# Nanobody changes against a Streptomyces monooxygenase

Target, a monooxygenase from Streptomyces: MIVMVNTFTLRPDTTAEQFEALFDKVSDLALDHPGYIDHTFVRDQGDPTRYFNVARWENGEEYQNFMKMDAHTAFFPEVIAITEVRPALYEVELEFDESAA

Starting nanobody, numbered sequentially along the chain: EVQLVESGGGQVETGGSLRLSCQASGSTDDIIVSAWFRQRPGKEREFVATILTRKPRTTYGSSVKGRFTISRDNAKSTVYLQMNSLKPEDTAVYYCYALEFVNQSWGQGTQVTVSS

In silico complex, binder last:
Amino acid sequence: MIVMVNTFTLRPDTTAEQFEALFDKVSDLALDHPGYIDHTFVRDQGDPTRYFNVARWENGEEYQNFMKMDAHTAFFPEVIAITEVRPALYEVELEFDESAA
Amino acid sequence: EVQLVESGGGQVETGGSLRLSCQASGSTDDIIVSAWFRQRPGKEREFVATILTRKPRTTYGSSVKGRFTISRDNAKSTVYLQMNSLKPEDTAVYYCYALEFVNQSWGQGTQVTVSS
């Protein structure tokens, strides 16, 4: 399992509503993709121009397949035009199990 | 990782042309999209053009559409920006950009100055 953290910073002329609507469309592509587990899309309360998307994928290969998918890459020009994007890959060091049944 | 080096900047008169080059090195197979941005004096960095790697779809900012052309030479790992019909408002530092699977990279920039 891998964790991808993408940081987005809005460019000066971009509204939160504009970016959130774009991100929602991009997210829909991931929901049924092989290897997708989940994601959490959050906005920094201290700096409302900043967002983080924390996504879990079964492995790097399935994530790379999603990043290469034509329907996904068609959104990249708009994403990079309206935000500064900083992707980062993380390995899972600890994962807490809420309960054993 | 990818390193990007721009070249081709300089001074040109209004109505003139320049061709910028951005040579990529390192893990260039990881590049998903290449782009040019610019920063005009006293302004924020702004989007100029993109080209997708797998299907070379191009997109342009409204102020440069019809005058600038982005292209790519895969054999040389080089992205170009052909700038025609240059105007004084095109004066800026032009930056090459690459988005990768798990990184992004910026070049150091190249100065373009358009004199009247």
């Amino acid at each position: 399992m891998i964790v991808m953290v993408n940081t987005f910073t809005l460019r000066p002329d971009t509204t939160a509503e504009q970016f959130e609507a774009l991100f929602d469309k991009v997210s829909d592509l991931a929901l049924d993709h092989p290897g997708y587990i989940d994601h959490t899309f959050v906005r920094d309360q201290g700096d409302p121009t900043r967002y983080f998307n924390v996504a879990r994928w079964e492995n790097g290969e399935e994530y790379q397949n999603f990043m290469k998918m034509d329907a996904h890459t068609a959104f990249f020009p708009e994403v990079i035009a309206i935000t500064e994007v900083r992707p980062a890959l993380y390995e899972v060091e600890l994962e807490f199990d809420e309960s054993a049944a | 990782e990818v390193q990007l080096v721009e070249s081709g900047g300089g001074q040109v008169e209004t109505g003139g042309s320049l061709r910028l080059s951005c040579q990529a090195s390192g893990s260039t197979d990881d590049i998903i999209v290449s782009a040019w941005f610019r920063q005009r004096p006293g302004k924020e960095r702004e989007f100029v053009a993109t080209i997708l790697t797998r299907k070379p779809r191009t997109t342009y900012g409204s102020s440069v559409k019809g005058r600038f052309t982005i292209s790519r030479d895969n054999a040389k790992s080089t992205v170009y920006l052909q700038m025609n019909s240059l105007k004084p408002e095109d004066t800026a530092v032009y930056y090459c950009y690459a988005l990768e699977f798990v990184n992004q990279s910026w070049g150091q920039g190249t100065q373009v100055t358009v004199s009247s």

All structures and binding outcomes here are computed predictions, and none has been measured.

## Candidate 1

Changing leucine 52 to phenylalanine in CDR2 gives a poorer predicted binder than the template (the best design so far, here the starting nanobody). Both side chains rest against the target's helical Thr73 and Pro77. Elsewhere, the binder's Leu99 reaches target Phe76, while its Lys55 loses side-chain packing with target Asp70. The ring may take up room without finding new partners.

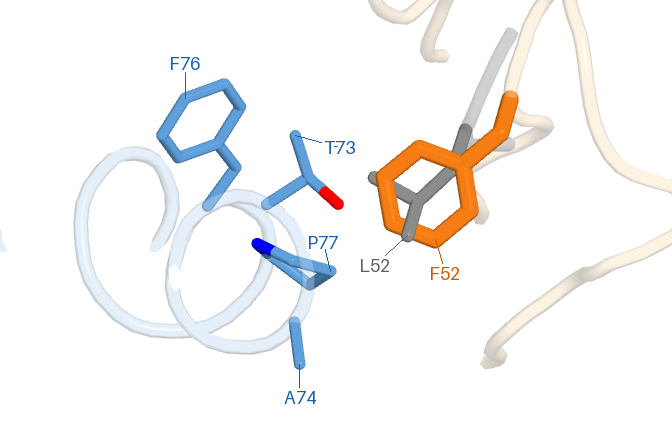
Leucine 52 to phenylalanine near Thr73, Phe76 and Pro77, with the old side chain gray, the new one orange and target residues blue. These views use one predicted model apiece and draw its polar contacts as dashes; the text follows the consensus of the predictions, so the two can differ.

## Candidate 2

Glutamate 100 to leucine, in CDR3, leaves predicted binding about level, and the template stays. Either residue only grazes the target's Met67 and Pro87, so removing the charge probably matters little this far from the surface.

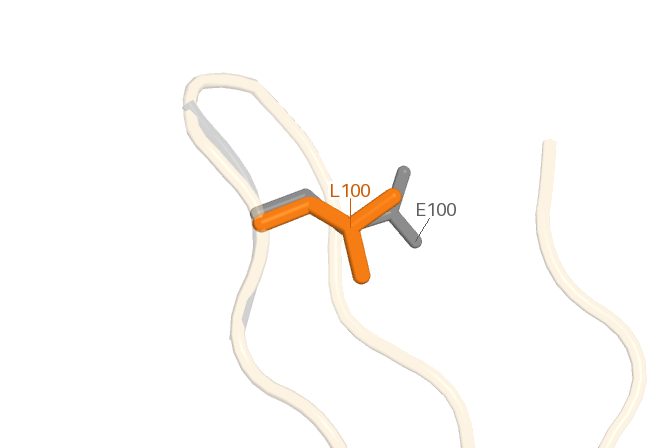
Glutamate 100 to leucine, with no target residue close enough to draw.

## Candidate 3

With glutamate 100 to methionine, the model again sees no real difference, and the change is not kept. Methionine brushes only target Met67, and the binder's framework Glu44 loses touch with target Pro12. Position 100 seems too peripheral for a hydrophobic side chain to help.

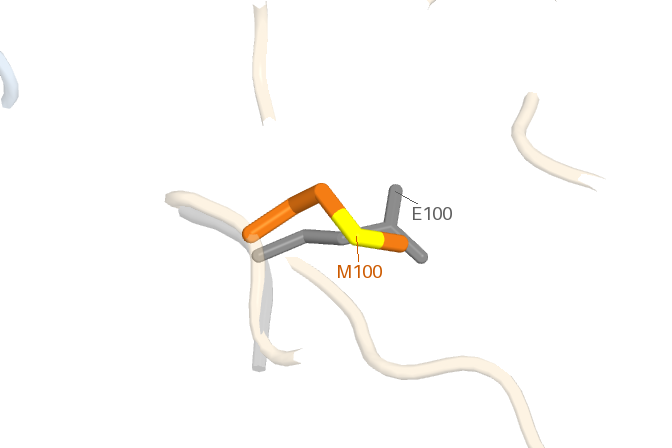
Glutamate 100 to methionine, with no target residue within drawing range.

## Candidate 4

Threonine 50 to methionine, in CDR2, is a predicted loss. The template's small threonine sits against the target's Pro77 and Ile80. The model cannot place this candidate reliably, so its contacts are unknown, but a longer side chain may not fit against that helix.

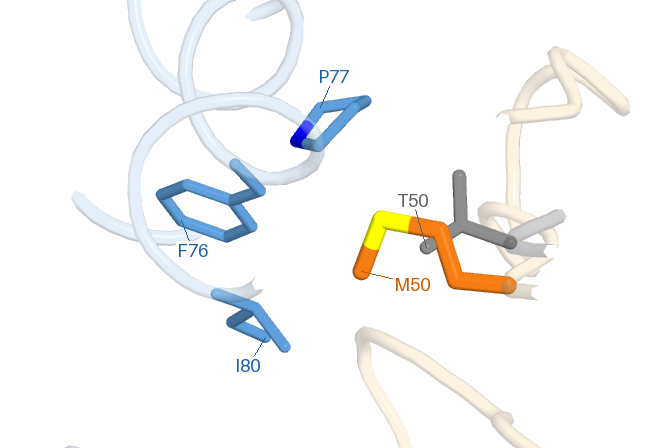
Threonine 50 to methionine beside target Phe76, Pro77 and Ile80.

## Candidate 5

Phenylalanine 101 to leucine, in CDR3, is neutral by the model, so the template stands. Leucine preserves the backbone hydrogen bond to target Tyr63 and the contacts with Gln64, Met67 and Lys68, though the binder's Thr59 slips off target Pro77. The aromatic ring appears dispensable.

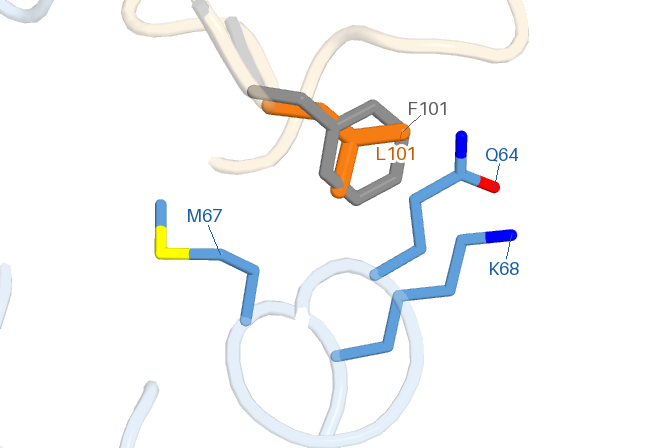
Phenylalanine 101 to leucine beside target Gln64, Met67 and Lys68.

## Candidate 6

Changing valine 33 to phenylalanine in CDR1 makes the nanobody less likely to bind, by the model. Valine meets the target's hydrophobic Phe76 and Ile80. A ring would suit them chemically, so size is the likelier problem, although no dependable binding arrangement emerges to confirm it.

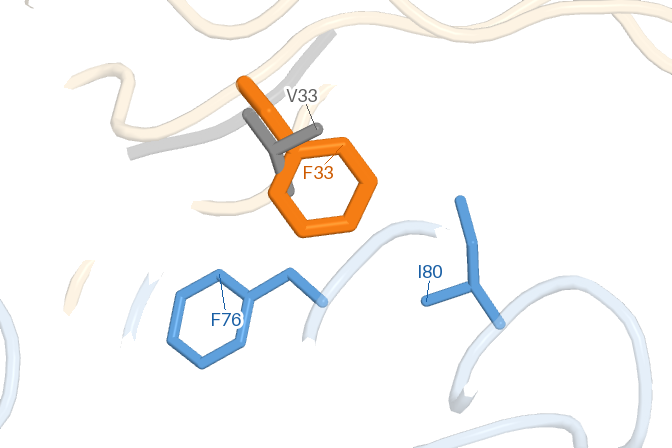
Valine 33 to phenylalanine facing target Phe76 and Ile80.

## Candidate 7

Arginine 54 to glutamine, in CDR2, makes no clear predicted difference and is not carried forward. Both residues lie against target Lys68. Removing a positive charge beside a lysine could ease repulsion, but no benefit shows here.

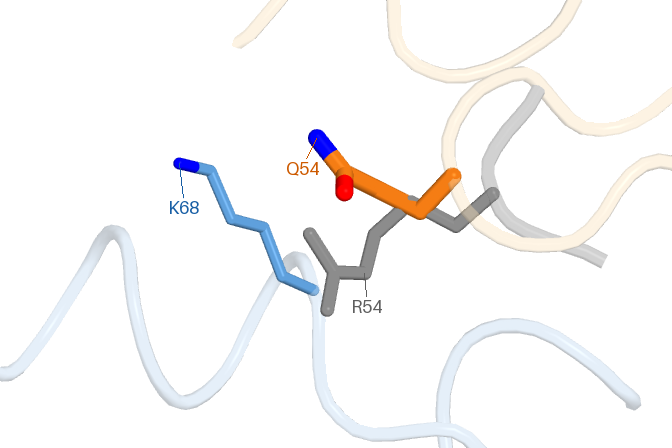
Arginine 54 to glutamine next to target Lys68.

## Candidate 8

Leucine 52 to proline yields a poorer predicted binder. Where leucine covers the target's Thr73 and Pro77, proline only skims Pro77. Since phenylalanine also fares poorly, the site seems to favor leucine's intermediate reach, and proline may additionally constrain CDR2.

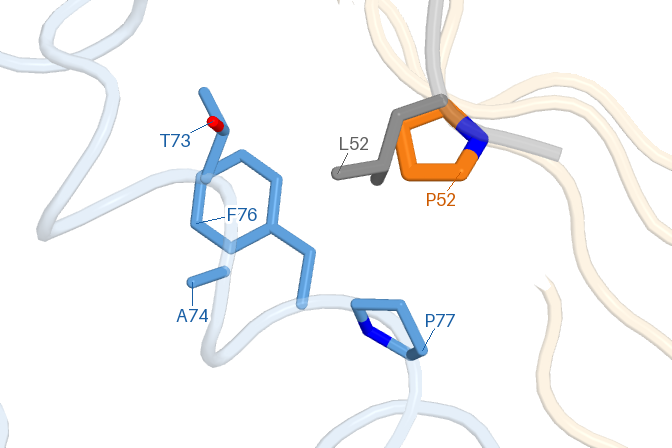
Leucine 52 to proline near target Thr73, Ala74, Phe76 and Pro77.

## Candidate 9

Together, leucine 52 to phenylalanine, phenylalanine 101 to asparagine and valine 102 to proline bring a large predicted loss. In the template, these positions engage the target's Thr73 and Pro77, its Tyr63 helix, and its strand residues Met4 and Leu89, respectively. The candidate's placement is uncertain. Phe52 is unfavorable alone, but the share of either CDR3 change cannot be separated.

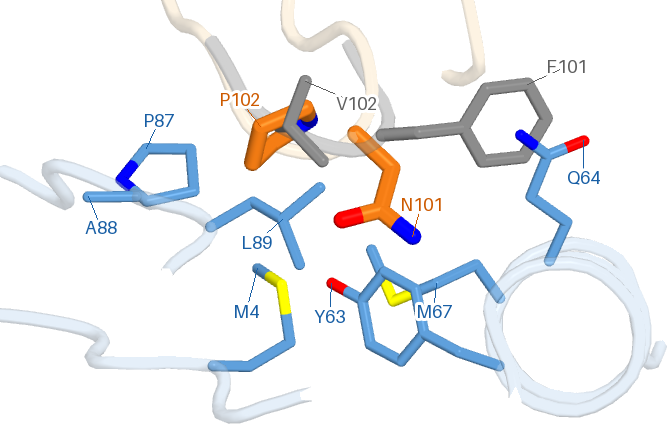
Phenylalanine 101 to asparagine and valine 102 to proline, overlaid on the earlier design's pose near target Met4, Tyr63, Met67 and Leu89.

## Candidate 10

Isoleucine 32 to tyrosine, phenylalanine 101 to tyrosine and valine 102 to glutamate make a poorer predicted binder, with no trustworthy docking geometry. The template's Ile32, in CDR1, touches target Met67 and Phe76, and its Val102 touches Met4 and Leu89. Polar or charged groups could be costly against those hydrophobic partners, but no single change can be blamed.

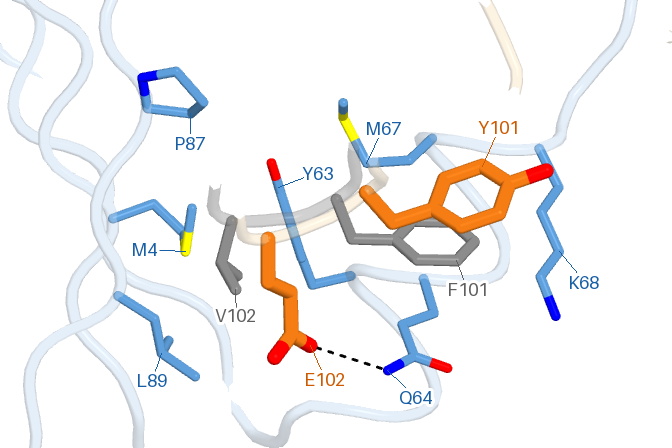
Phenylalanine 101 to tyrosine and valine 102 to glutamate near target Met4, Tyr63, Met67 and Leu89.

## Candidate 11

The combination of valine 33 to aspartate, threonine 50 to isoleucine and phenylalanine 101 to leucine is far less likely to bind, by the model, which settles on no reliable complex. Leu101 is neutral alone, so suspicion falls on the other two. Aspartate would bring a charge toward target Phe76 and Ile80, and isoleucine would add bulk near Pro77.

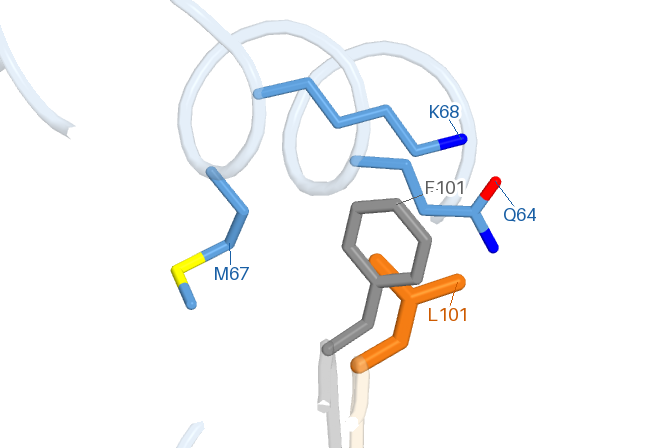
Phenylalanine 101 to leucine, one of this candidate's changes, near target Gln64, Met67 and Lys68.

## Candidate 12

Phenylalanine 101 to proline gives a better predicted binder, which becomes the template. Proline keeps the backbone hydrogen bond to target Tyr63 and the contacts with Gln64 and Met67, but releases Lys68. That lysine now forms a salt bridge with the binder's Asp30 and touches its Ile32, while the binder's Arg57 hydrogen-bonds to the backbone of target Ala74. Binder Glu44 and Thr59 lose their contacts.

Because leucine here is neutral, losing the aromatic ring is probably not enough. Proline may stiffen CDR3 while opening access to Lys68.

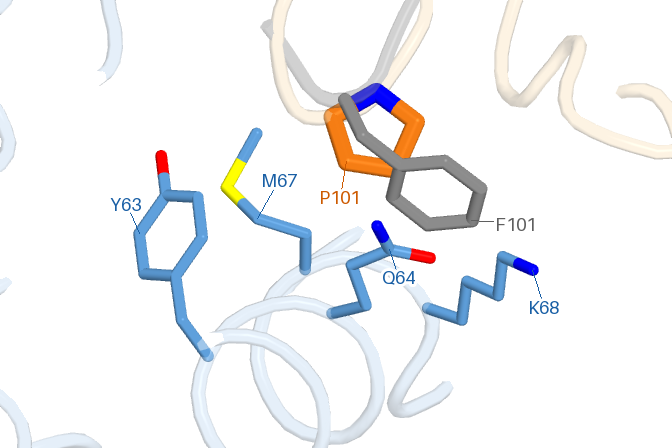
Phenylalanine 101 to proline beside target Tyr63, Gln64, Met67 and Lys68.

## Candidate 13

Arginine 54 to lysine leaves the prediction essentially unchanged, and arginine stays. Neither residue holds a consistent target contact in this template, although the binder's Pro101 now reaches target Lys68. As with glutamine, the result suggests a tolerant position.

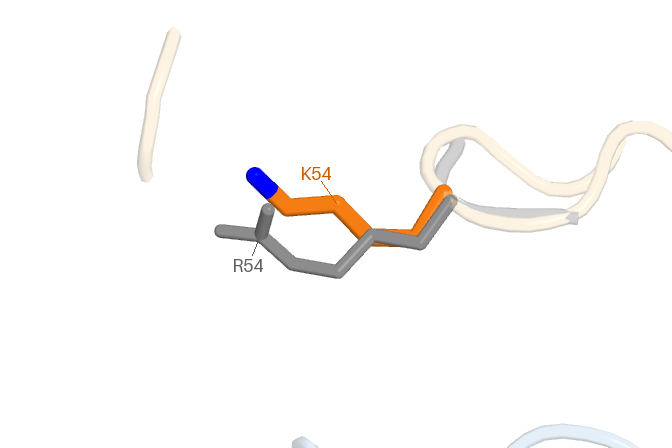
Arginine 54 to lysine, with no target residue near enough to show.

## Candidate 14

Valine 33 to alanine is a predicted gain and is carried forward. Alanine gives up target Phe76 and only grazes Ile80. However, the binder's framework Phe37 and Phe47 now meet Ile80, and its Leu99 reaches target Val85. Binder Thr50 leaves Ile80, and Ile32 leaves Lys68.

A smaller residue may let the target helix settle against the framework's aromatic rings, which would also explain the loss with phenylalanine at 33.

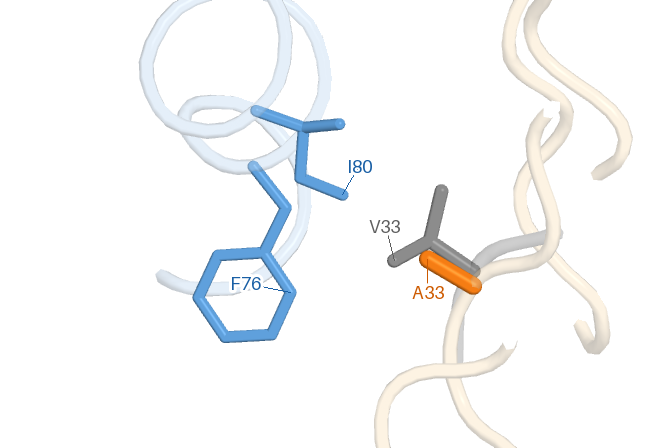
Valine 33 to alanine facing target Phe76 and Ile80.

## Candidate 15

Leucine 99 to tyrosine, in CDR3, produces a poorer predicted binder. Tyrosine keeps target Val85 and Pro87 but trades Ile80 for Met67 and Phe76. The binder's Asp30 and Gln104 also gain packing with target Lys68 and Pro87, respectively. These added contacts do not explain the loss; leaving Ile80 or burying a hydroxyl may outweigh them.

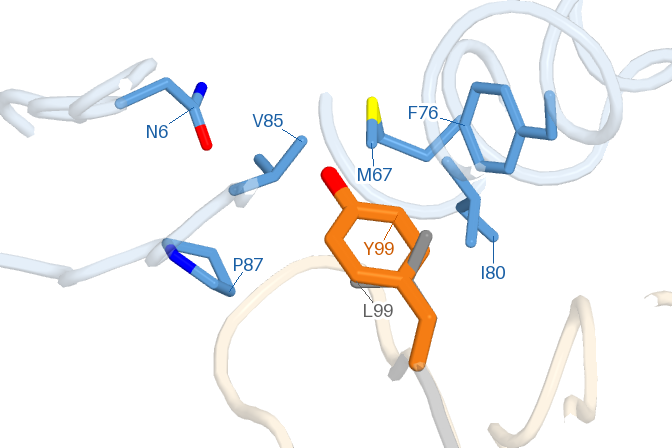
Leucine 99 to tyrosine among target Met67, Phe76, Ile80, Val85 and Pro87.

## Candidate 16

Isoleucine 32 to leucine, glutamate 100 to leucine and glutamine 104 to glutamate together make binding more likely, by the model, and all enter the template. Leu32 extends from target Phe76 to Met67 and Lys68, while Leu100 stays peripheral. Glu104, in CDR3, keeps the contact with target Arg86 and offers a complementary charge, though no salt bridge appears.

Elsewhere, binder Leu52 gains target Phe76 and Trp106 gains Glu84, while the Asp30 salt bridge and Leu99's contact with Val85 disappear. Leu100 alone is neutral in the starting design, which points toward the other changes without isolating either.

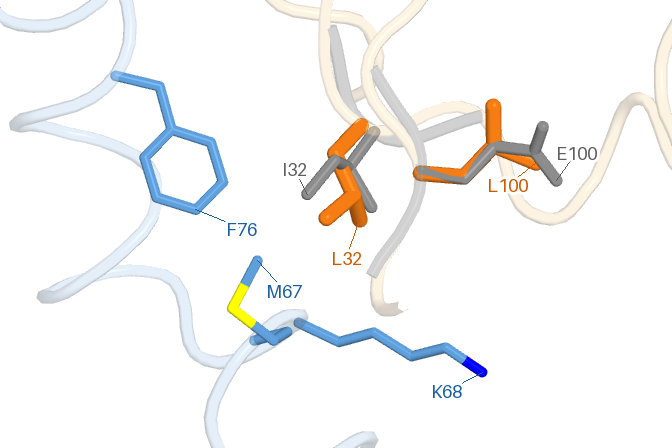
Isoleucine 32 to leucine and glutamate 100 to leucine, with target Met67, Lys68 and Phe76.

## Candidate 17

Changing leucine 52 to tryptophan causes a large predicted loss. Tryptophan hydrogen-bonds to target Thr73, including its backbone, and adds Ala74, but loses Phe76. The binder's Asp30 regains its salt bridge to target Lys68, and Arg54 touches Asp70. Against that, binder Lys55 loses its salt bridge to Asp70, Tyr97 its hydrogen bond to the Val85 backbone, and Trp106 its contact with Glu84. The bulky ring may shift the whole nanobody, paying for local bonds with distant ones.

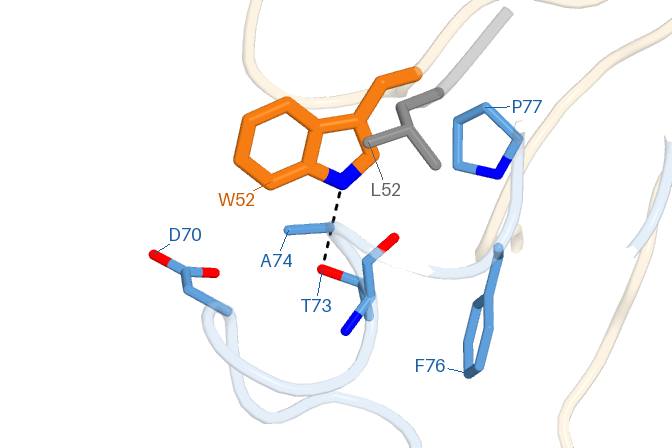
Leucine 52 to tryptophan near target Asp70, Thr73, Ala74, Phe76 and Pro77.

## Candidate 18

Threonine 50 to leucine is a much poorer predicted binder. Leucine retains target Pro77 and adds Ile80, yet the binder's Tyr97 again loses its hydrogen bond to the Val85 backbone, and Trp106 leaves Glu84. As with methionine, extra bulk at 50 seems unwelcome, perhaps because it levers the binder away from the target's strand.

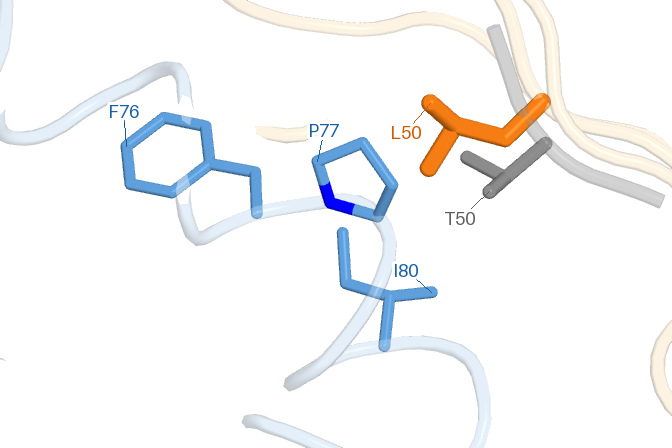
Threonine 50 to leucine beside target Phe76, Pro77 and Ile80.

## Candidate 19

Arginine 57 to glutamine, in CDR2, brings a predicted gain and is kept. Glutamine preserves the hydrogen bond to the backbone of target Ala74 and also leans against Pro77. The binder's Arg54 gains a hydrogen bond to the backbone of target Lys68. The shorter, neutral side chain may fit closer to the helix while still donating a hydrogen bond.

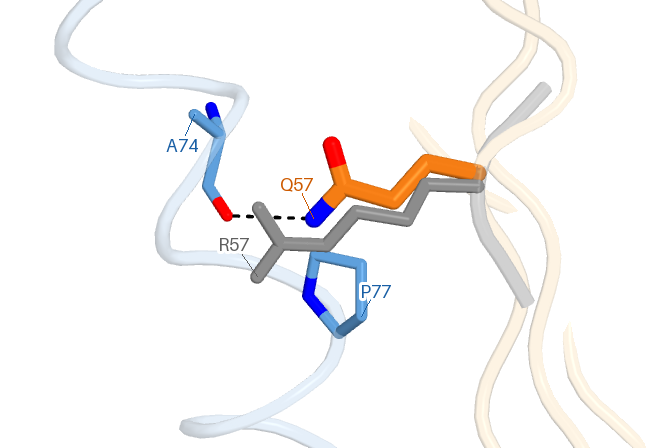
Arginine 57 to glutamine beside target Ala74 and Pro77.

## The best design

Candidate 19 is the best overall, a far better predicted binder than the start, with a confidently modelled interface. It carries Leu32, Ala33, Gln57, Leu100, Pro101 and Glu104.

Final sequence: EVQLVESGGGQVETGGSLRLSCQASGSTDDILASAWFRQRPGKEREFVATILTRKPQTTYGSSVKGRFTISRDNAKSTVYLQMNSLKPEDTAVYYCYALLPVNESWGQGTQVTVSS

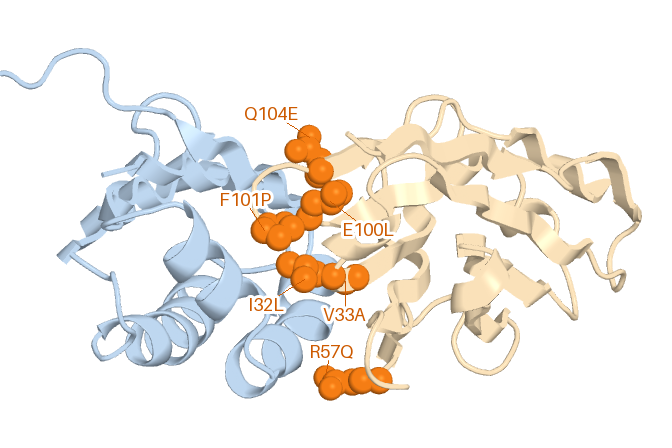
The final complex, with the target pale blue, the binder pale orange and side chains that differ from the start as orange spheres.

## What this target wants

The predictions favor a close, mostly hydrophobic fit around the target's Met67, Phe76, Pro77 and Ile80. Binder leucines at 32, 52 and 99 converge on Phe76, while Phe37, Phe47 and Tyr97 meet Ile80. Small residues at 33 and 50, alanine and threonine, appear to leave room for this. In CDR3, compact Pro101 is favored against target Gln64 and Met67, and hydrophobic Val102 covers Met4, Tyr63 and Leu89.

Polar groups complete the modelled interface. Binder Gln57 and Tyr97 hydrogen-bond to the target backbone at Ala74 and Val85, and Arg45 and Arg54 form salt bridges with Glu84 and Asp70. Positions 54 and 100 nevertheless tolerate the single changes tried in earlier templates.

The predictions disfavor bulkier side chains at 33, 50, 52 and 99, and proline at 52. Negative charge at 33 or 102 is suspect, though seen only in combinations. Above all, they favor side chains that let the whole binder sit well over those that merely add contacts of their own.